The target is an ArnR1-like winged helix-turn-helix domain-containing protein from Myxococcota, possibly just one domain of it. Its modelled site spans helices and loops that mix hydrophobic and charged side chains, and the binder is a nanobody (VHH).

Target sequence: MNGFADTQALPLLRLIVELRDADIPSNAVYLAAVSEYDHDAIDACLALLEAEQLICWSARGEQWTPTLRGLAIALNLPSFELGKPSFASSSSVKVA

Starting nanobody: QVQLVESGGGLVQAEGSLRLSCLVSGDVDYILNAGWYRQAPGKQREFVARIMYFDRTAYADSVRGRFTISKDNSKKTLYLQMGSLQPEDTAVYYCRLNSVDEYWGQGTQVTVSS

Co-folded model of the target and the binder:
């Protein structure tokens, strides 16, 4: 998880869980629209989250879904906030 | 193809009220991240209000308590209720939708006379 310290990946993981709870598909387009991250940042964050097995792609739903581990991590994160860099500055959200 | 059309602008006296509407047409399933911006003559376009999924809202400090943003997903319409209007609120108001791409309306003029 050390690669998460200076990225938007953990806020994006939290957003994926929030959109799922709202029954809104967590595809790259909707994630970019809500977060206002540029598409390259979205792609990089998704690749990192997938590589760490926190999310997986649902071909049937055409969306990203949290794994059980990803959900457990996300439940300890603050709600997604537009324009707040707080996750990047917080050591309390690192996962071993 | 997505289009945004603002309406509801006009001339109003100070302390008056207006309601702006922004109709979203085209292939948009959800209003996820949308808002209002304004531009007064000779000034940069500035943020006014934003609404996100679950109806989370944010406002510029200058309009907090006087303006209310809302949406109606069934009508694909974004609203801005403006109360206690002051001459400083005079501007062209633009709606913005962040969806597949960023979309802007053509703007509606609001003029507040003293």
């Amino acid at each position: 998880m050390n690669g998460f310290a200076d990225t938007q990946a953990l806020p994006l993981l939290r957003l994926i869980v929030e959109l799922r709870d709202a029954d809104i598909p967590s595809n790259a387009v909707y994630l970019a629209a809500v977060s206002e991250y540029d598409h390259d940042a979205i792609d990089a964050c998704l690749a990192l989250l997938e590589a760490e097995q926190l999310i997986c792609w649902s071909a049937r739903g055409e969306q990203w879904t949290p794994t059980l581990r990803g959900l457990a991590i996300a439940l300890n994160l603050p709600s997604f906030e537009l324009g707040k860099p707080s996750f990047a500055s917080s050591s309390s959200v690192k996962v071993a | 193809q997505v289009q945004l059309v603002e309406s509801g602008g006009g001339l109003v006296q100070a302390e008056g009220s207006l309601r702006l509407s922004c109709l979203v047409s085209g292939d948009v399933d959800y209003i996820l991240n949308a808002g209002w911006y304004r531009q007064a003559p000779g000034k940069q376009r500035e943020f006014v209000a934003r609404i996100m999924y679950f109806d989370r809202t944010a406002y510029a400090d200058s309009v907090r308590g006087r303006f209310t943003i809302s949406k109606d997903n069934s009508k694909k319409t974004l609203y801005l209720q403006m109360g206690s209007l002051q001459p400083e609120d005079t501007a062209v108001y633009y709606c913005r939708l962040n969806s597949v791409d960023e979309y802007w309306g053509q703007g509606t003029q609001v003029t507040v006379s003293s």

Every structure and change in binding described here is computed, not measured. Residues are numbered sequentially along each chain rather than by an antibody scheme. Each variant is compared with the baseline, the best design so far. The first baseline is the starting nanobody, which cannot be placed reliably on the target.

Q: Imagine a variant that differs from the baseline only by A58F, in CDR2. How does its predicted affinity compare?

A: It is predicted to be lower. A methyl group becomes a bulky ring, but neither design has a dependable pose, so contacts cannot explain the decline.

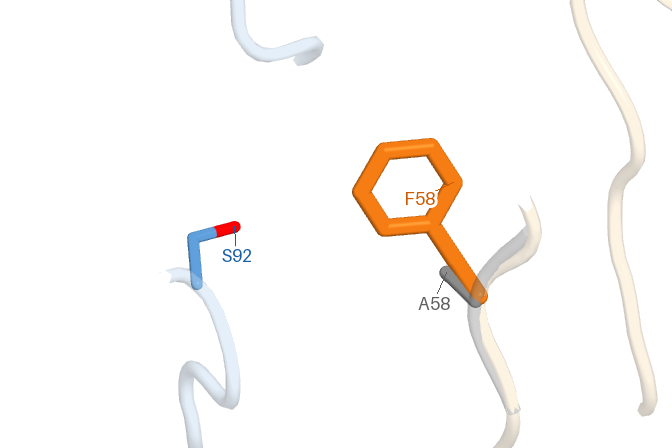
A58F near target S92, with the old binder overlaid on the new pose and the old side chain gray, the new one orange and the target blue. Each close-up shows one of several predicted models, with close polar atoms joined by dashes; a bond that most other predictions lack is treated as absent in the text.

Q: Would D29L in CDR1, R56M in CDR2 and N98Y in CDR3 together hurt binding?

A: Yes, they are predicted to hurt. Three charged or polar side chains become more hydrophobic, but the placement remains uncertain and no single replacement can be blamed.

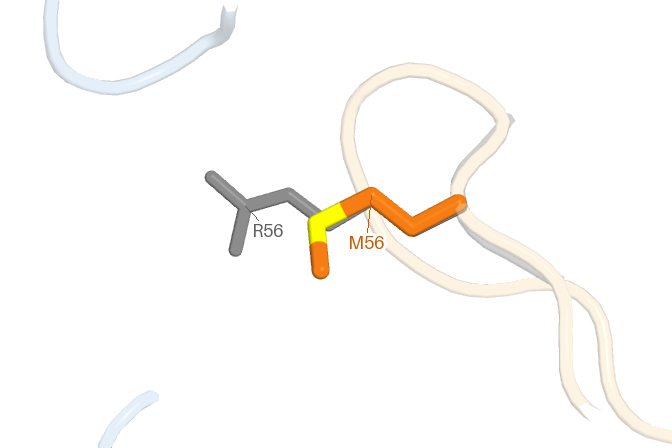
R56M, with the old binder overlaid on the new pose and no target residue near enough to draw.

Q: Does R50N, in CDR2, favor or disfavor binding?

A: It is predicted to disfavor binding. A long, positive side chain becomes a short, neutral one, again with no trustworthy contacts to interpret. The starting nanobody remains the baseline.

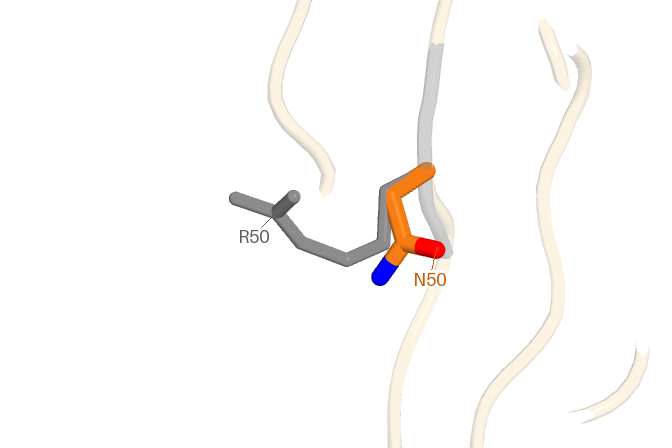
R50N, with the old binder overlaid on the new pose and no target residue within drawing range.

Q: How does a variant with V100P, in CDR3, compare?

A: Its predicted affinity is far higher, and it becomes the baseline. The nanobody now has a well-defined pose, with P100 resting against target helix residues V29 and Y30. Proline restricts the backbone, so it may hold CDR3 in a shape that suits this hydrophobic patch.

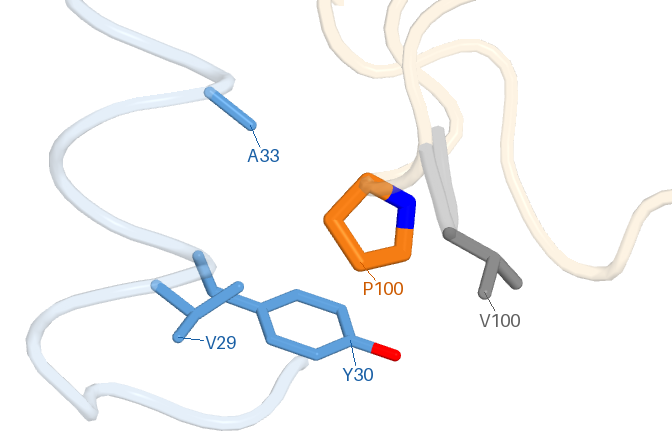
V100P beside target V29, Y30 and A33, with the old binder overlaid on the new pose.

Q: Would N33K, in CDR1, hurt how the nanobody sticks?

A: Yes, it is expected to hurt. Binder N33 hydrogen-bonds to the backbone of target V34 and lies against V34 and E36. Lysine adds a salt bridge to target E36, a bond to the A33 backbone and contact with L82. However, the pose shifts: binder R50 loses its own salt bridge and packing with target E36, and binder M52 leaves target F80. The new contacts apparently do not repay those losses.

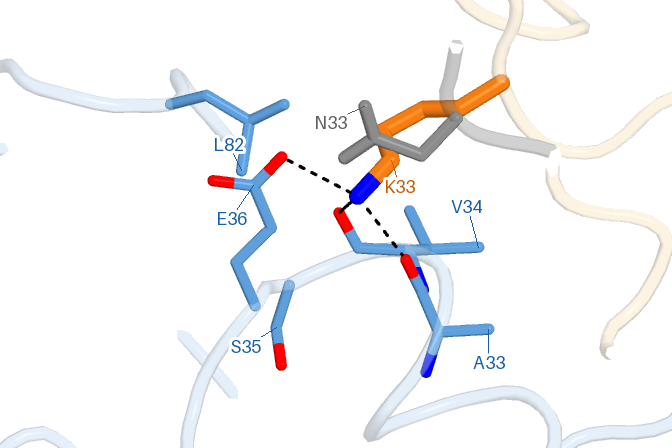
N33K among target A33, V34, S35, E36 and L82.

Q: Does D29P, in CDR1, favor or disfavor binding?

A: It favors binding in the prediction and is carried forward. The aspartate has no consistent partner, and proline only grazes target Y30. So little contact suggests that the benefit may come from shaping the loop.

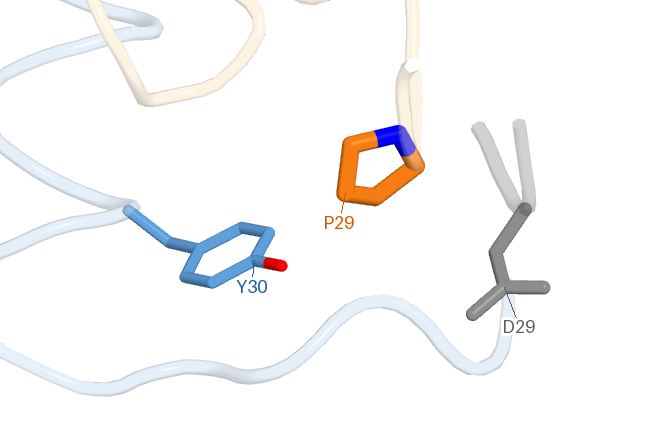
D29P near target Y30.

Q: Imagine P29V at that same position. How does it compare?

A: Predicted affinity is far lower. The light touch on target Y30 disappears, and binder A58 loses contact with target L82. Valine is also small and nonpolar, which suggests that proline's backbone constraint matters more than removing aspartate's charge.

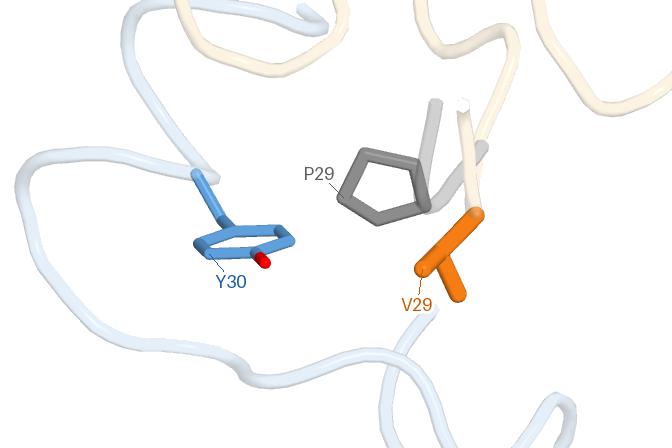
P29V near target Y30.

Q: Would combining N33L in CDR1, M52N in CDR2 and E102Y in CDR3 hurt?

A: No, the combination is predicted to help, and all three join the baseline. L33 gives up the hydrogen bond to target V34 but still lies against V34 and E36, and now reaches L82. N52 keeps methionine's contact with target L82 while losing F80. Y102 meets target A33, whereas the glutamate had no stable partner.

Elsewhere, binder N98 gains a hydrogen bond to target E36, while binder R50 stops packing against that residue. Better coverage of nonpolar surface is a plausible explanation, but no replacement can be credited alone.

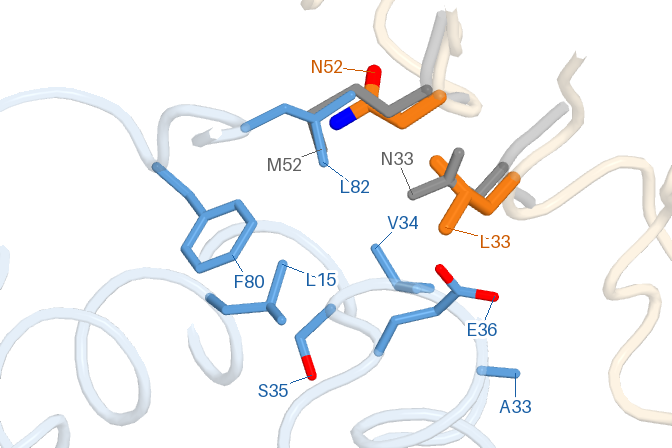
N33L and M52N with target residues including V34, E36, F80 and L82.

Q: Does P100Y, in CDR3, favor or disfavor binding?

A: It is predicted to disfavor binding strongly. Tyrosine keeps proline's contact with target V29 but not with target Y30. Although binder L32 gains contact with target A33, binder Y30 loses its hydrogen bond to target D23, and binder R96 its salt bridge to target E36. These scattered losses fit the idea that proline organizes the wider interface.

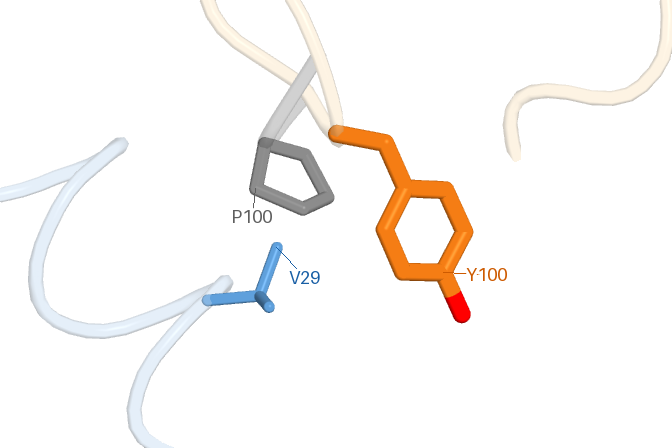
P100Y beside target V29, with the old binder overlaid on the new pose.

Q: How does a variant differing only by L33W, in CDR1, compare?

A: Its computed affinity is far lower. Leucine sits against target V34, E36 and L82, whereas with tryptophan the nanobody can no longer be placed reliably. The large ring system is probably too bulky for this spot.

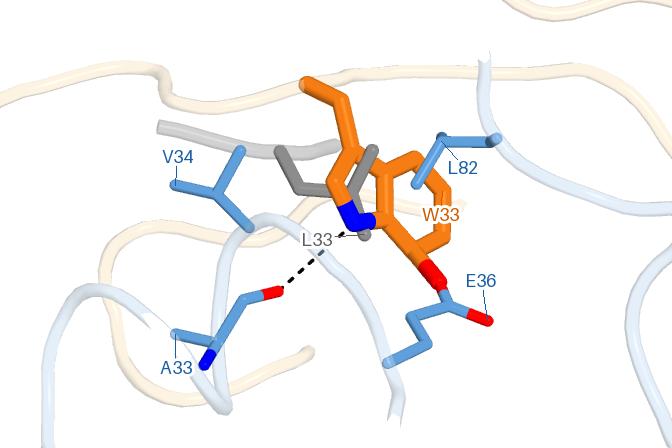
L33W with target A33, V34, E36 and L82.

Q: Would N52W, in CDR2, hurt binding?

A: Yes, it is predicted to hurt. Both side chains contact target L82, but their neighbors rearrange. Binder Y53 leaves target I24 for L15 and E18, hydrogen-bonding to the latter, while binder F54 loses target E18 and L19. The added bulk seems to push CDR2 into a less favorable arrangement.

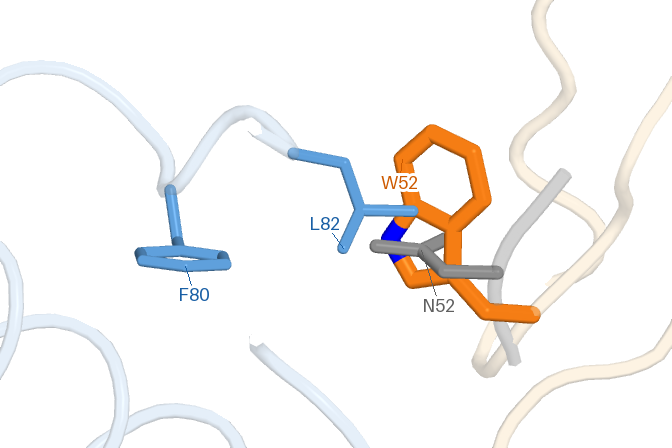
N52W beside target F80 and L82.

Q: Does N98H, in CDR3, favor or disfavor binding?

A: It strongly disfavors modelled binding. Asparagine hydrogen-bonds to target E36 and the backbone of target A33. Histidine still lies against A33 but makes neither bond. Packing around binder L32, R50 and N52 is reshuffled, and binder Y30 loses its bond to target D23. The small amide probably offers a geometry that the ring cannot match.

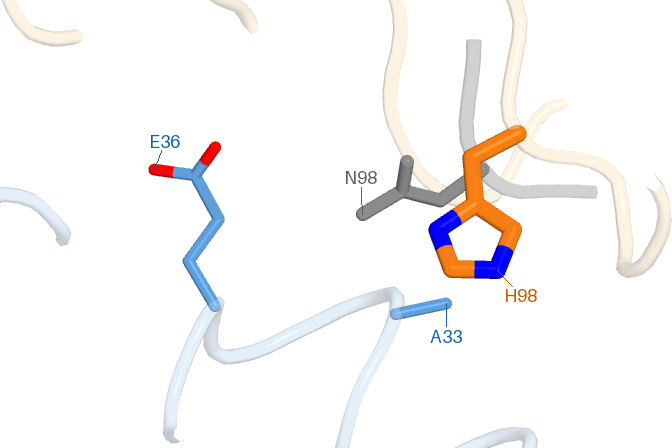
N98H beside target A33 and E36.

Q: Imagine Y30F in the binder's CDR1. How does it compare?

A: Predicted affinity is roughly unchanged, and the baseline keeps tyrosine. Removing the hydroxyl costs the hydrogen bond to the target D23 backbone, but the ring still rests on target I24, P25 and Y30. That bond therefore appears dispensable.

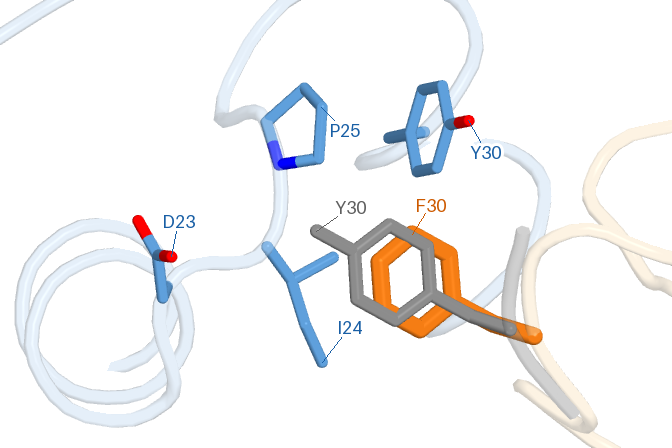
Binder Y30F with target D23, I24, P25 and Y30.

Q: Would Y30E, at the same binder position, hurt?

A: Yes, weaker binding is predicted. Glutamate keeps neither the bond to target D23 nor the contacts with target I24, P25 and Y30. Alongside the phenylalanine variant, this points to ring packing as tyrosine's useful contribution.

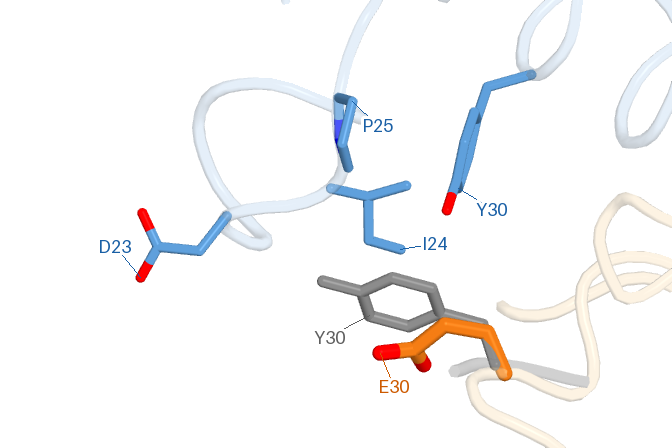
Binder Y30E with target D23, I24, P25 and Y30.

Q: Do P29F and Y30R in CDR1, together with A58K in CDR2, favor or disfavor binding?

A: They are predicted to disfavor it strongly. F29 reaches further than proline, covering target I24, P25 and Y30. R30 retains only target I24 from that patch and bonds to the backbone of A22 instead of D23. K58 merely brushes target L82, G83 and K84, where alanine sat against L82, and binder D61 loses its salt bridge to target K84. Charge repulsion near K84 or a looser CDR1 could contribute, but the effects cannot be separated.

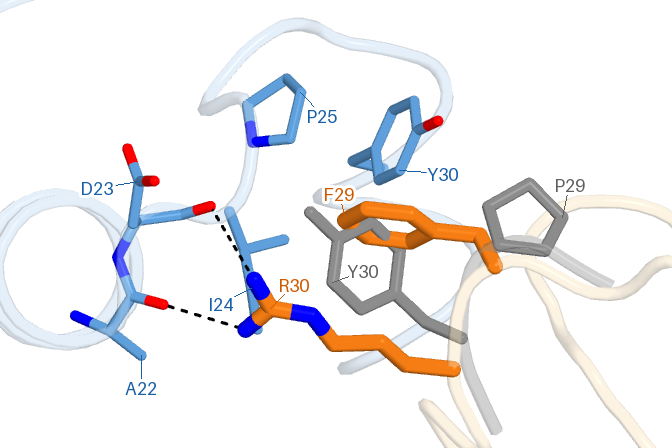
Binder Y30R and P29F with target A22, D23, I24, P25 and Y30.

Q: How does a variant with T57M, in CDR2, compare?

A: Its predicted affinity is comparable, so the baseline stands. Threonine and methionine both only skim target L82, suggesting that this side chain contributes little.

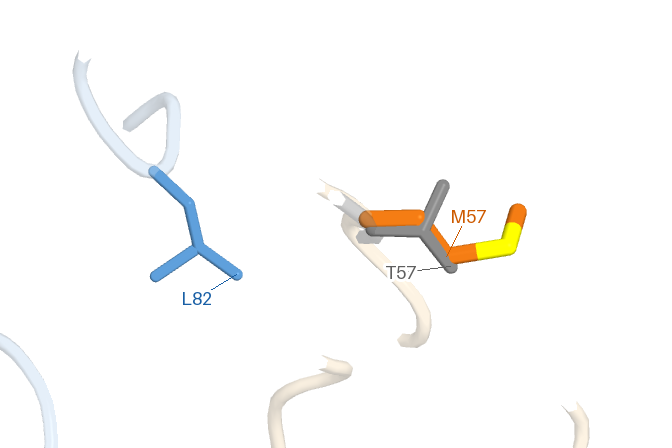
T57M near target L82.

The best design overall carries D29P, N33L, M52N, V100P and E102Y. It has a confidently modelled interface and is predicted to bind far better than the starting nanobody.

Final sequence: QVQLVESGGGLVQAEGSLRLSCLVSGDVPYILLAGWYRQAPGKQREFVARINYFDRTAYADSVRGRFTISKDNSKKTLYLQMGSLQPEDTAVYYCRLNSPDYYWGQGTQVTVSS

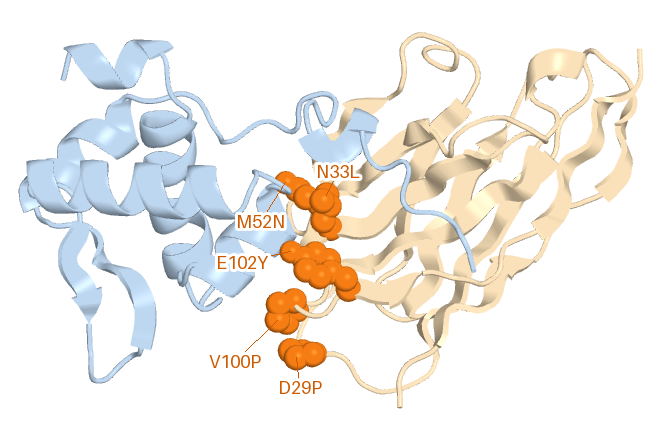
The whole final complex, with the target pale blue, the binder pale orange and side chains that differ from the start as orange spheres.

Against this target, the predictions favor proline at binder position 100, against target V29 and Y30, and at binder position 29, where it probably shapes CDR1. They favor an aromatic ring at binder position 30, either tyrosine or phenylalanine, over target I24, P25 and Y30. At binder position 98 they favor asparagine, bonding to target A33 and E36. Binder L33, N52 and Y102 are favored as a group around target A33, V34 and L82.

Salt bridges accompany this packing in the model: binder R50 and R96 pair with target E36, binder R56 with target E18, and binder D61 with target K84. Binder F47, Y53 and F54 add aromatic contacts, though they are untested.

The predictions argue against replacing either proline, or placing glutamate at binder position 30, lysine at 33, tryptophan at 33 or 52, or histidine at 98. Overall, they favor constrained loops and well-fitted side chains that leave neighboring contacts intact.